The binder covers a surface of the minor capsid protein from Eubacteriales made up of an N-terminal loop, the helix that follows it, and neighbouring strands and loops.

Target sequence: MKYPKLVPERVCTTPCTVYRTDGLNRDGSKKRTVIFEGKCFHSEKARQKLSAEKQLITLSGEALFCGDIAPDSPIVDGAVEIGGREYKIYGSEKAKNPDGTVNYTRLELI

Starting minibinder, 73 residues: SKEELLKKFIDYIEFVLKHMEKRKKDDPEKIKKFKEKIRKIIIKLYKRAGDSSEEELEQFFNKEMDKLFIAIL

Backbone model:
Amino acid sequence: MKYPKLVPERVCTTPCTVYRTDGLNRDGSKKRTVIFEGKCFHSEKARQKLSAEKQLITLSGEALFCGDIAPDSPIVDGAVEIGGREYKIYGSEKAKNPDGTVNYTRLELI
Amino acid sequence: SKEELLKKFIDYIEFVLKHMEKRKKDDPEKIKKFKEKIRKIIIKLYKRAGDSSEEELEQFFNKEMDKLFIAIL
């Protein structure tokens, strides 16, 4: 069965580029790989969240994506570039259908 | 079968409802309106089941669920 998309492509109107950190270059800088280049649904609703270290963190918003933008691995360390601004990825979630397939991807942005 | 397909639709609807309740826990009126939309979709699904192929029923379900995007955001 093909499940309906909770984040349909028609609402993903904000151009973006998603990077994942893939280790280090020879000079010690972070090596980055583009894992998605396209459009997302960008919500700029700031919210506060407690980190694992019990510090209050303010998220700038979130980026929602139709489907699974990183089927090979979770997004652990990375960034999203939107409109010339770069947001650090605080956390990621793959929202799954009842059969375990990914309905949409959610990135929490700082 | 259609029975299996309808069960999968209901399973998906329950997933969406749990997701909506988590995202909108501070807005019970929006959850109430969302549940009413869901109830209407379920009624339409059972009404169409007798007259539709599995493919037609799946297309109808997908179209109705697509209309709910705004409610989960």

Every structure and outcome here is computed, and none comes from a measurement. Each step makes one or more replacements in the working design, the best binder so far, which at first has no reliably predicted placement on the target.

## Step 1: L5M

Q: What does L5M, in the binder's first helix, do?

A: It is predicted to be neutral. Neither hydrophobic side chain gives a reliable placement, so there are no contacts to interpret. L5 stays.

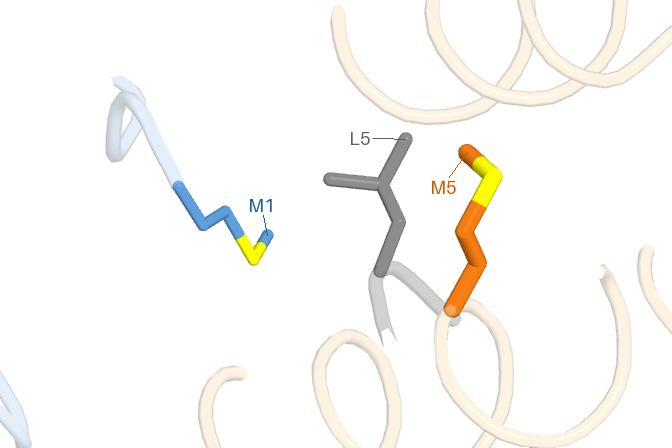
L5M near target M1, with the old side chain gray, the new one orange and target residues blue. Dashes in these pictures mark polar contacts in a single prediction; the description keeps to bonds found in a majority of the models.

## Step 2: K24H and N62Q

Q: What follows from K24H in a loop and N62Q in helix 3?

A: A predicted gain, and both are kept. The binder now has a defined placement, with Q62 hydrogen-bonding to the backbone of target K2 and resting against P4. H24 makes no lasting contact, so glutamine's extra reach is a plausible cause, though it is not tested alone.

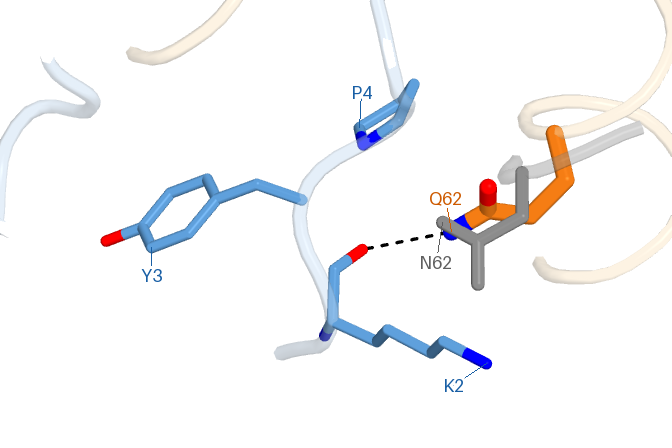
N62Q beside target K2, Y3 and P4.

## Step 3: Y12H and I70V

Q: How do Y12H in helix 1 and I70V in helix 3 fare?

A: They give a poorer predicted binder and are dropped. Y12 lies against target M1, Y3, P4 and P98 and hydrogen-bonds to the P4 backbone, while I70 has no consistent partner. The variant cannot be placed reliably. The smaller ring may contribute, but this step cannot separate the two replacements.

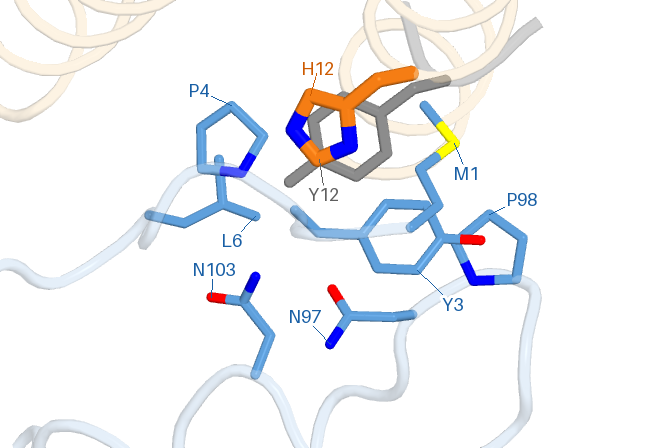
Y12H among target residues including M1, Y3, P4 and P98.

## Step 4: Q62R

Q: What happens with Q62R in helix 3?

A: The modelled interaction gets weaker, so Q62 stays. Arginine retains the hydrogen bond to the target K2 backbone but leans on K2 instead of P4. Binder Y12 also loses target M1, and binder D66 loses target P8. The shorter, neutral glutamine seems to fit this loop better.

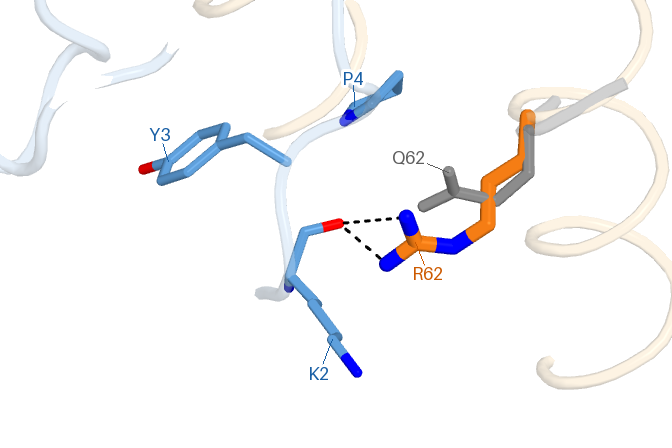
Q62R beside target K2, Y3 and P4.

## Step 5: H19F and K22R

Q: What is the effect of H19F and K22R, both in helix 1?

A: Predicted binding is about the same, and neither is adopted. F19 gives up histidine's hydrogen bond to target Y104 but touches both Y104 and L6. R22 forms a salt bridge with target E93, where lysine had no partner. With nearby contacts also rearranging, gains and losses may cancel.

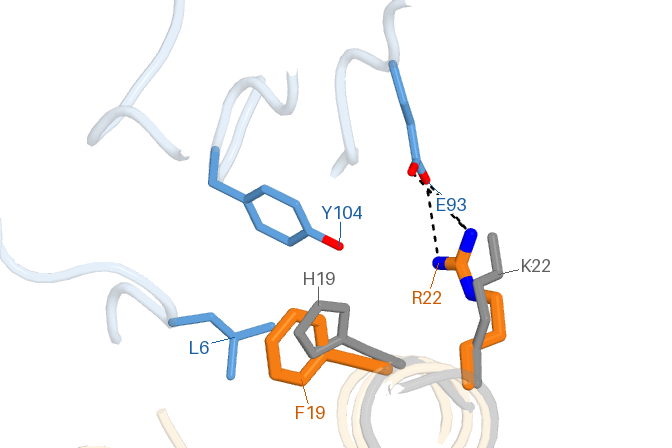
H19F and K22R near target L6, E93 and Y104, with the old binder laid onto the new pose.

## Step 6: E58W

Q: How does the design respond to E58W in helix 3?

A: With a predicted loss, so E58 remains. The glutamate only grazes target M1 and K2, yet with tryptophan the placement becomes uncertain. Added bulk, or lost negative charge near the target's N-terminus, could be responsible.

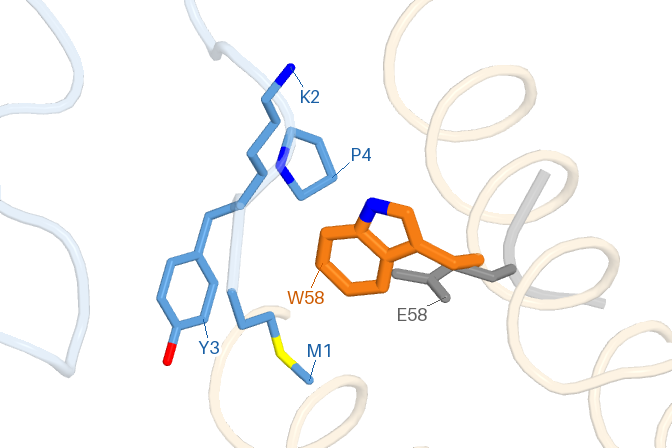
E58W near target M1, K2, Y3 and P4.

## Step 7: F9Q and Y12H

Q: What comes of pairing F9Q with Y12H in helix 1?

A: The pair is predicted to be neutral and is not kept. Q9 loses phenylalanine's contact with target M1, and H12 touches only P4. The binder shifts, bringing its F15 onto target Y3, P4 and L6, which may compensate. Histidine at position 12 is thus not always costly.

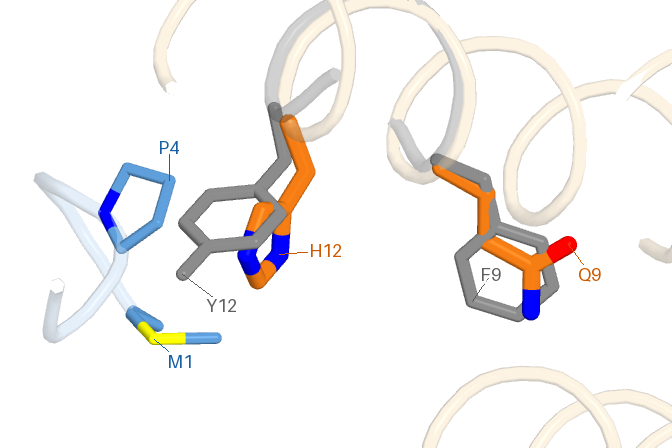
Y12H and F9Q near target M1 and P4, with the old binder laid onto the new pose.

## Step 8: F15K, M65F and F69M

Q: What do F15K in helix 1 and M65F and F69M in helix 3 do together?

A: They bring a large predicted gain and enter the working design. F15 lay against target K96, N97 and P98, whereas K15 just brushes P98. F65 adds target L6 to methionine's contact with P4, and M69 adds P8 to phenylalanine's contact with L6. Elsewhere, binder E58 hydrogen-bonds to the target K2 backbone, and binder R23 and I70 reach target L64 and P8, respectively. A closer hydrophobic fit along the N-terminal loop is a likely reason, but no single replacement can be credited.

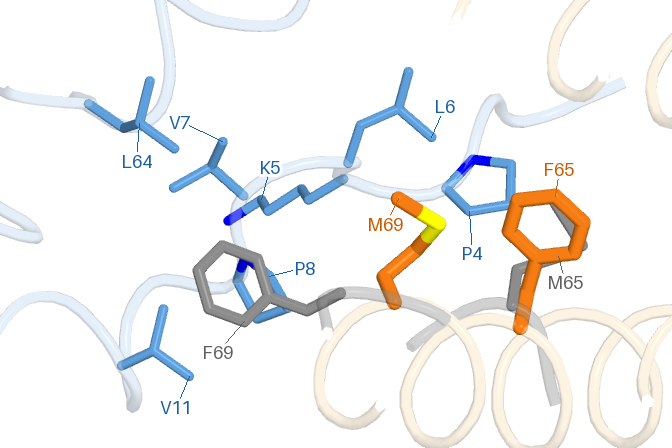
F69M and M65F with target residues including P4, L6 and P8.

## Step 9: K22R and I70V

Q: What results from combining K22R in helix 1 with I70V in helix 3?

A: The modelled interaction gets stronger, and both carry forward. Position 22 still has no regular partner, and valine touches target P8, R10 and V11 as isoleucine did. Binder R23 gains target R106, while binder L73 loses V11. These contacts do not clearly explain the gain.

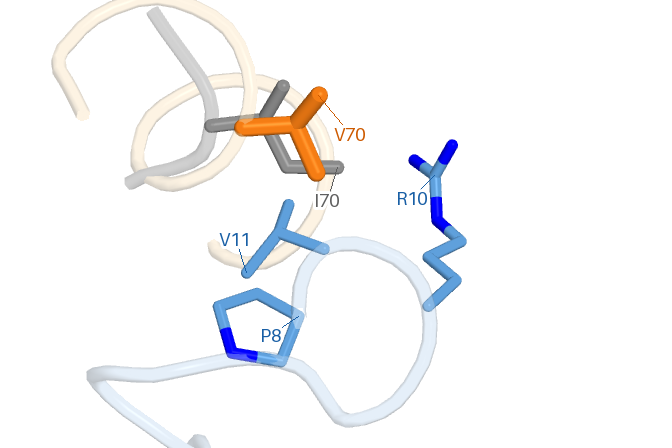
I70V beside target P8, R10 and V11.

## Step 10: K67E

Q: What does the charge reversal K67E in helix 3 do?

A: Predicted binding hardly changes, so K67 stays. Either side chain only skims target R10, perhaps too lightly for charge to matter. Binder R23 loses its packing against target R106 without evident cost.

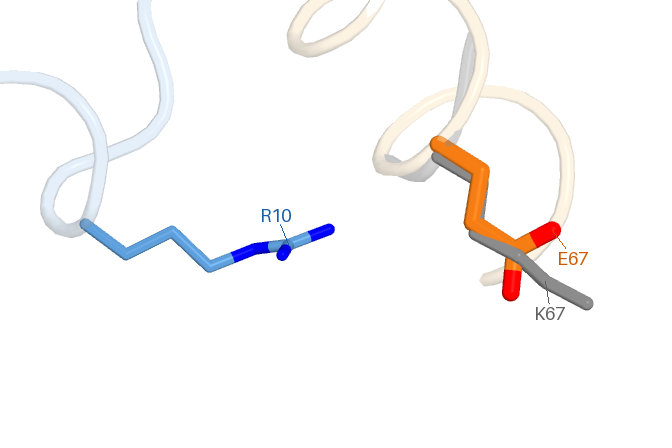
K67E near target R10.

## Step 11: K8L, K30E and V70L

Q: How do K8L, K30E and V70L, in helices 1, 2 and 3 respectively, fare?

A: They are predicted to be strongly deleterious and are discarded. Beforehand, K8 grazes target M1, K30 has no stable contact, and V70 sits against target P8, R10 and V11. Afterwards, no dependable placement remains. Leucine's shape may suit that patch less than valine's or isoleucine's, though the other replacements could also be responsible.

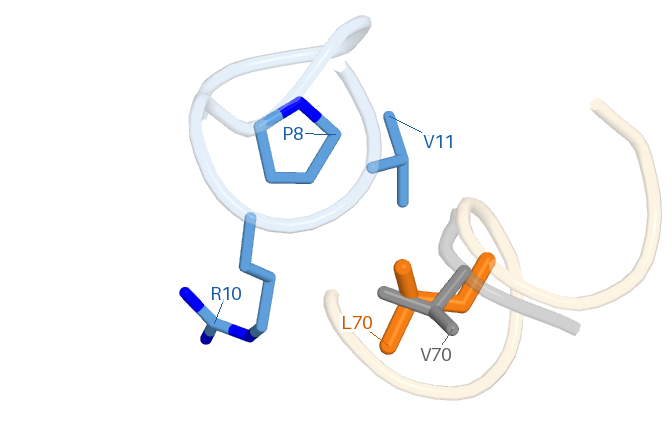
V70L beside target P8, R10 and V11.

## Step 12: K15Y, D66Q and K67E

Q: What happens when K15Y in helix 1 joins D66Q and K67E in helix 3?

A: The modelled interaction holds level, and the working design is unchanged. Y15 extends beyond lysine's light touch to cover target K96, N97 and P98, hydrogen-bonding to the K96 backbone. Q66 trades aspartate's salt bridge with target R10 for hydrogen bonds to R10 and the K5 backbone, plus contact with P8, while E67 takes over the bridge. Binder M69 and V70 lose target P8 and R10, respectively, possibly offsetting these additions.

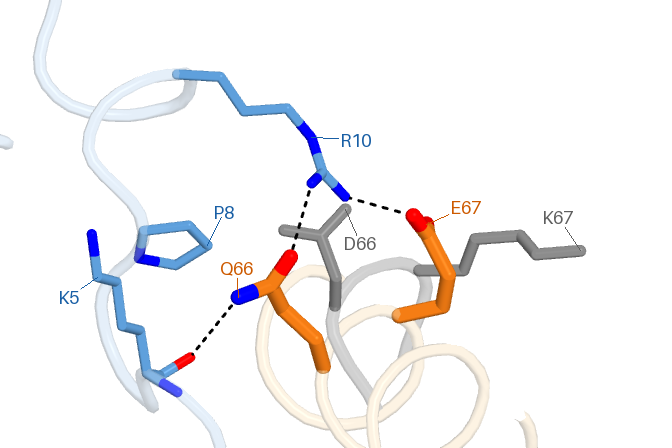
D66Q and K67E near target K5, P8 and R10.

## Step 13: K67Q and M69L

Q: What is the outcome of K67Q with M69L in helix 3?

A: A much poorer predicted binder, so neither is kept. Q67 loses a marginal contact with target R10, and L69 retains target L6 but misses P8. Binder Y12 also parts from target M1, and binder R23 from Y104 and R106. Flexible methionine may span L6 and P8 better than branched leucine, although M69L is not isolated here.

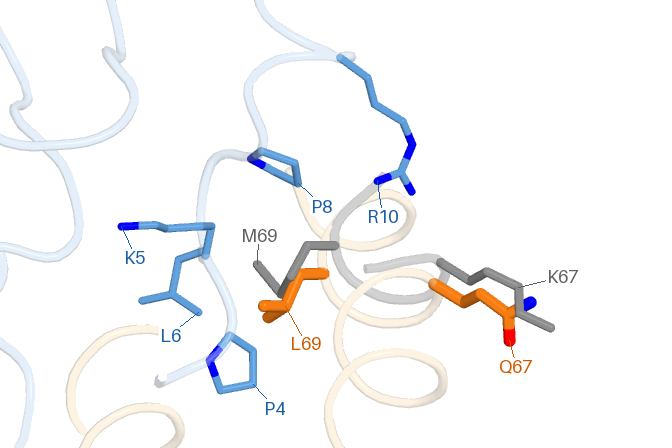
M69L and K67Q with target residues including L6, P8 and R10.

## Step 14: F9L, F61Q and L73R

Q: What follows from F9L in helix 1, F61Q in helix 3 and L73R at the binder's C-terminus?

A: A large predicted loss, and all are rejected. F9 had touched target M1, F61 target M1 and P4, and L73 target F41. These contacts vanish, the binder sits differently, and R73 lies near the similarly positive target R10. Lost hydrophobic packing and repulsion probably both contribute.

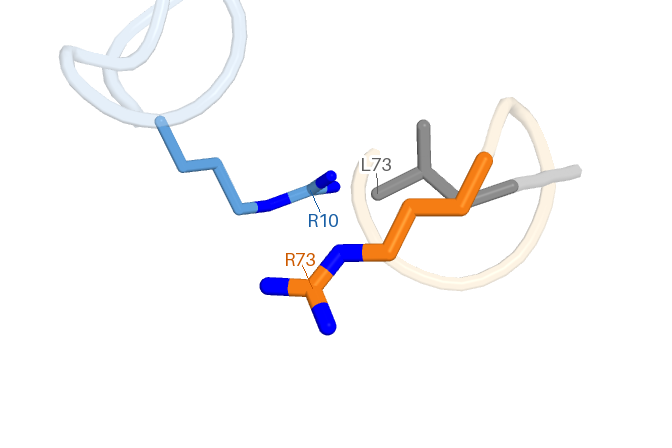
L73R near target R10, with the old binder laid onto the new pose.

## Step 15: K15V

Q: How does K15V in helix 1 fare alone?

A: The modelled interaction gets much weaker, and K15 stays. Valine rests on target P98, which lysine only brushed, but binder Y12 loses target M1 and binder R23 loses Y104 and R106. The local contact does not explain the loss. Unlike lysine, phenylalanine and tyrosine, valine branches next to the backbone, which may disturb the helix.

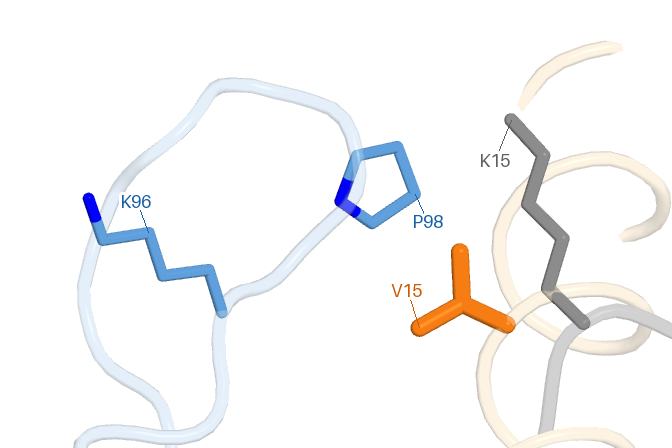
K15V near target K96 and P98.

## Step 16: R23V

Q: What does R23V, at the end of helix 1, do?

A: It is predicted to be beneficial and is kept. Arginine formed a salt bridge with target E62 and a hydrogen bond to Y104, but pressed against the positive R106. Valine still touches target R106, and its backbone hydrogen-bonds to target R47. Binder R22 now pairs with target E93, though it too approaches R106. Less repulsion at position 23, with these new bonds, may outweigh what is lost.

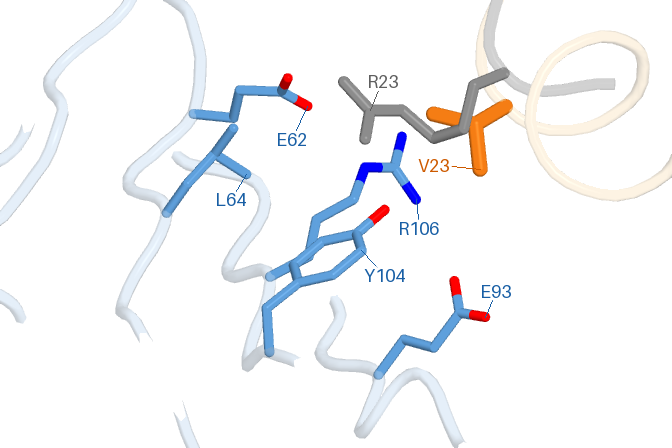
R23V among target E62, L64, E93, Y104 and R106.

## What the target wants

The best design comes from step 16 and carries F15K, K22R, R23V, K24H, N62Q, M65F, F69M and I70V. It is a far better predicted binder than the start, with a confidently modelled interface.

Final sequence: SKEELLKKFIDYIEKVLKHMERVHKDDPEKIKKFKEKIRKIIIKLYKRAGDSSEEELEQFFQKEFDKLMVAIL

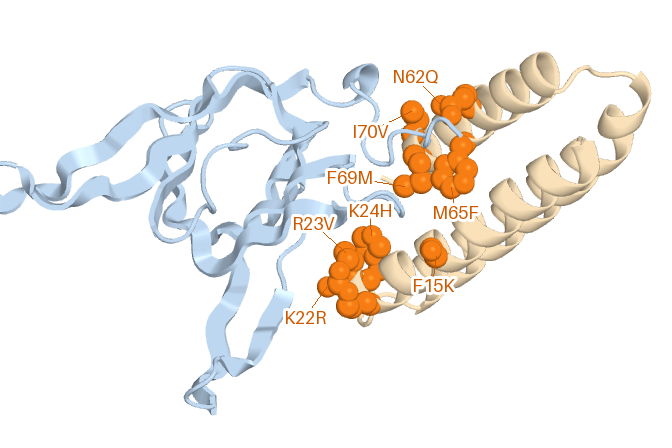
The final complex, with the target pale blue, the binder pale orange and side chains that differ from the start as orange spheres.

The predictions favor a hydrophobic face along the target's N-terminal segment: aromatic binder residues at 9, 12, 61 and 65 around target M1 to L6, V16 on L6, M69 across L6 and P8, and V70 by P8 and V11. Binder L73 extends this face to target F41. Much of the evidence comes from grouped replacements, so individual preferences are tentative.

Around that face, they favor matched polar partners: binder E58 and Q62 for the target K2 backbone, H19 for target Y104, and R22, D26, D27 and D66 for target E93, R47, K45 and R10, respectively. Beside target R106, a small uncharged residue is preferred at binder position 23.

Single replacements argue against valine at 15, tryptophan at 58 and arginine at 62. Grouped ones cast doubt on leucine at 69 or 70, and on giving up the hydrophobic contacts at 9, 61 and 73.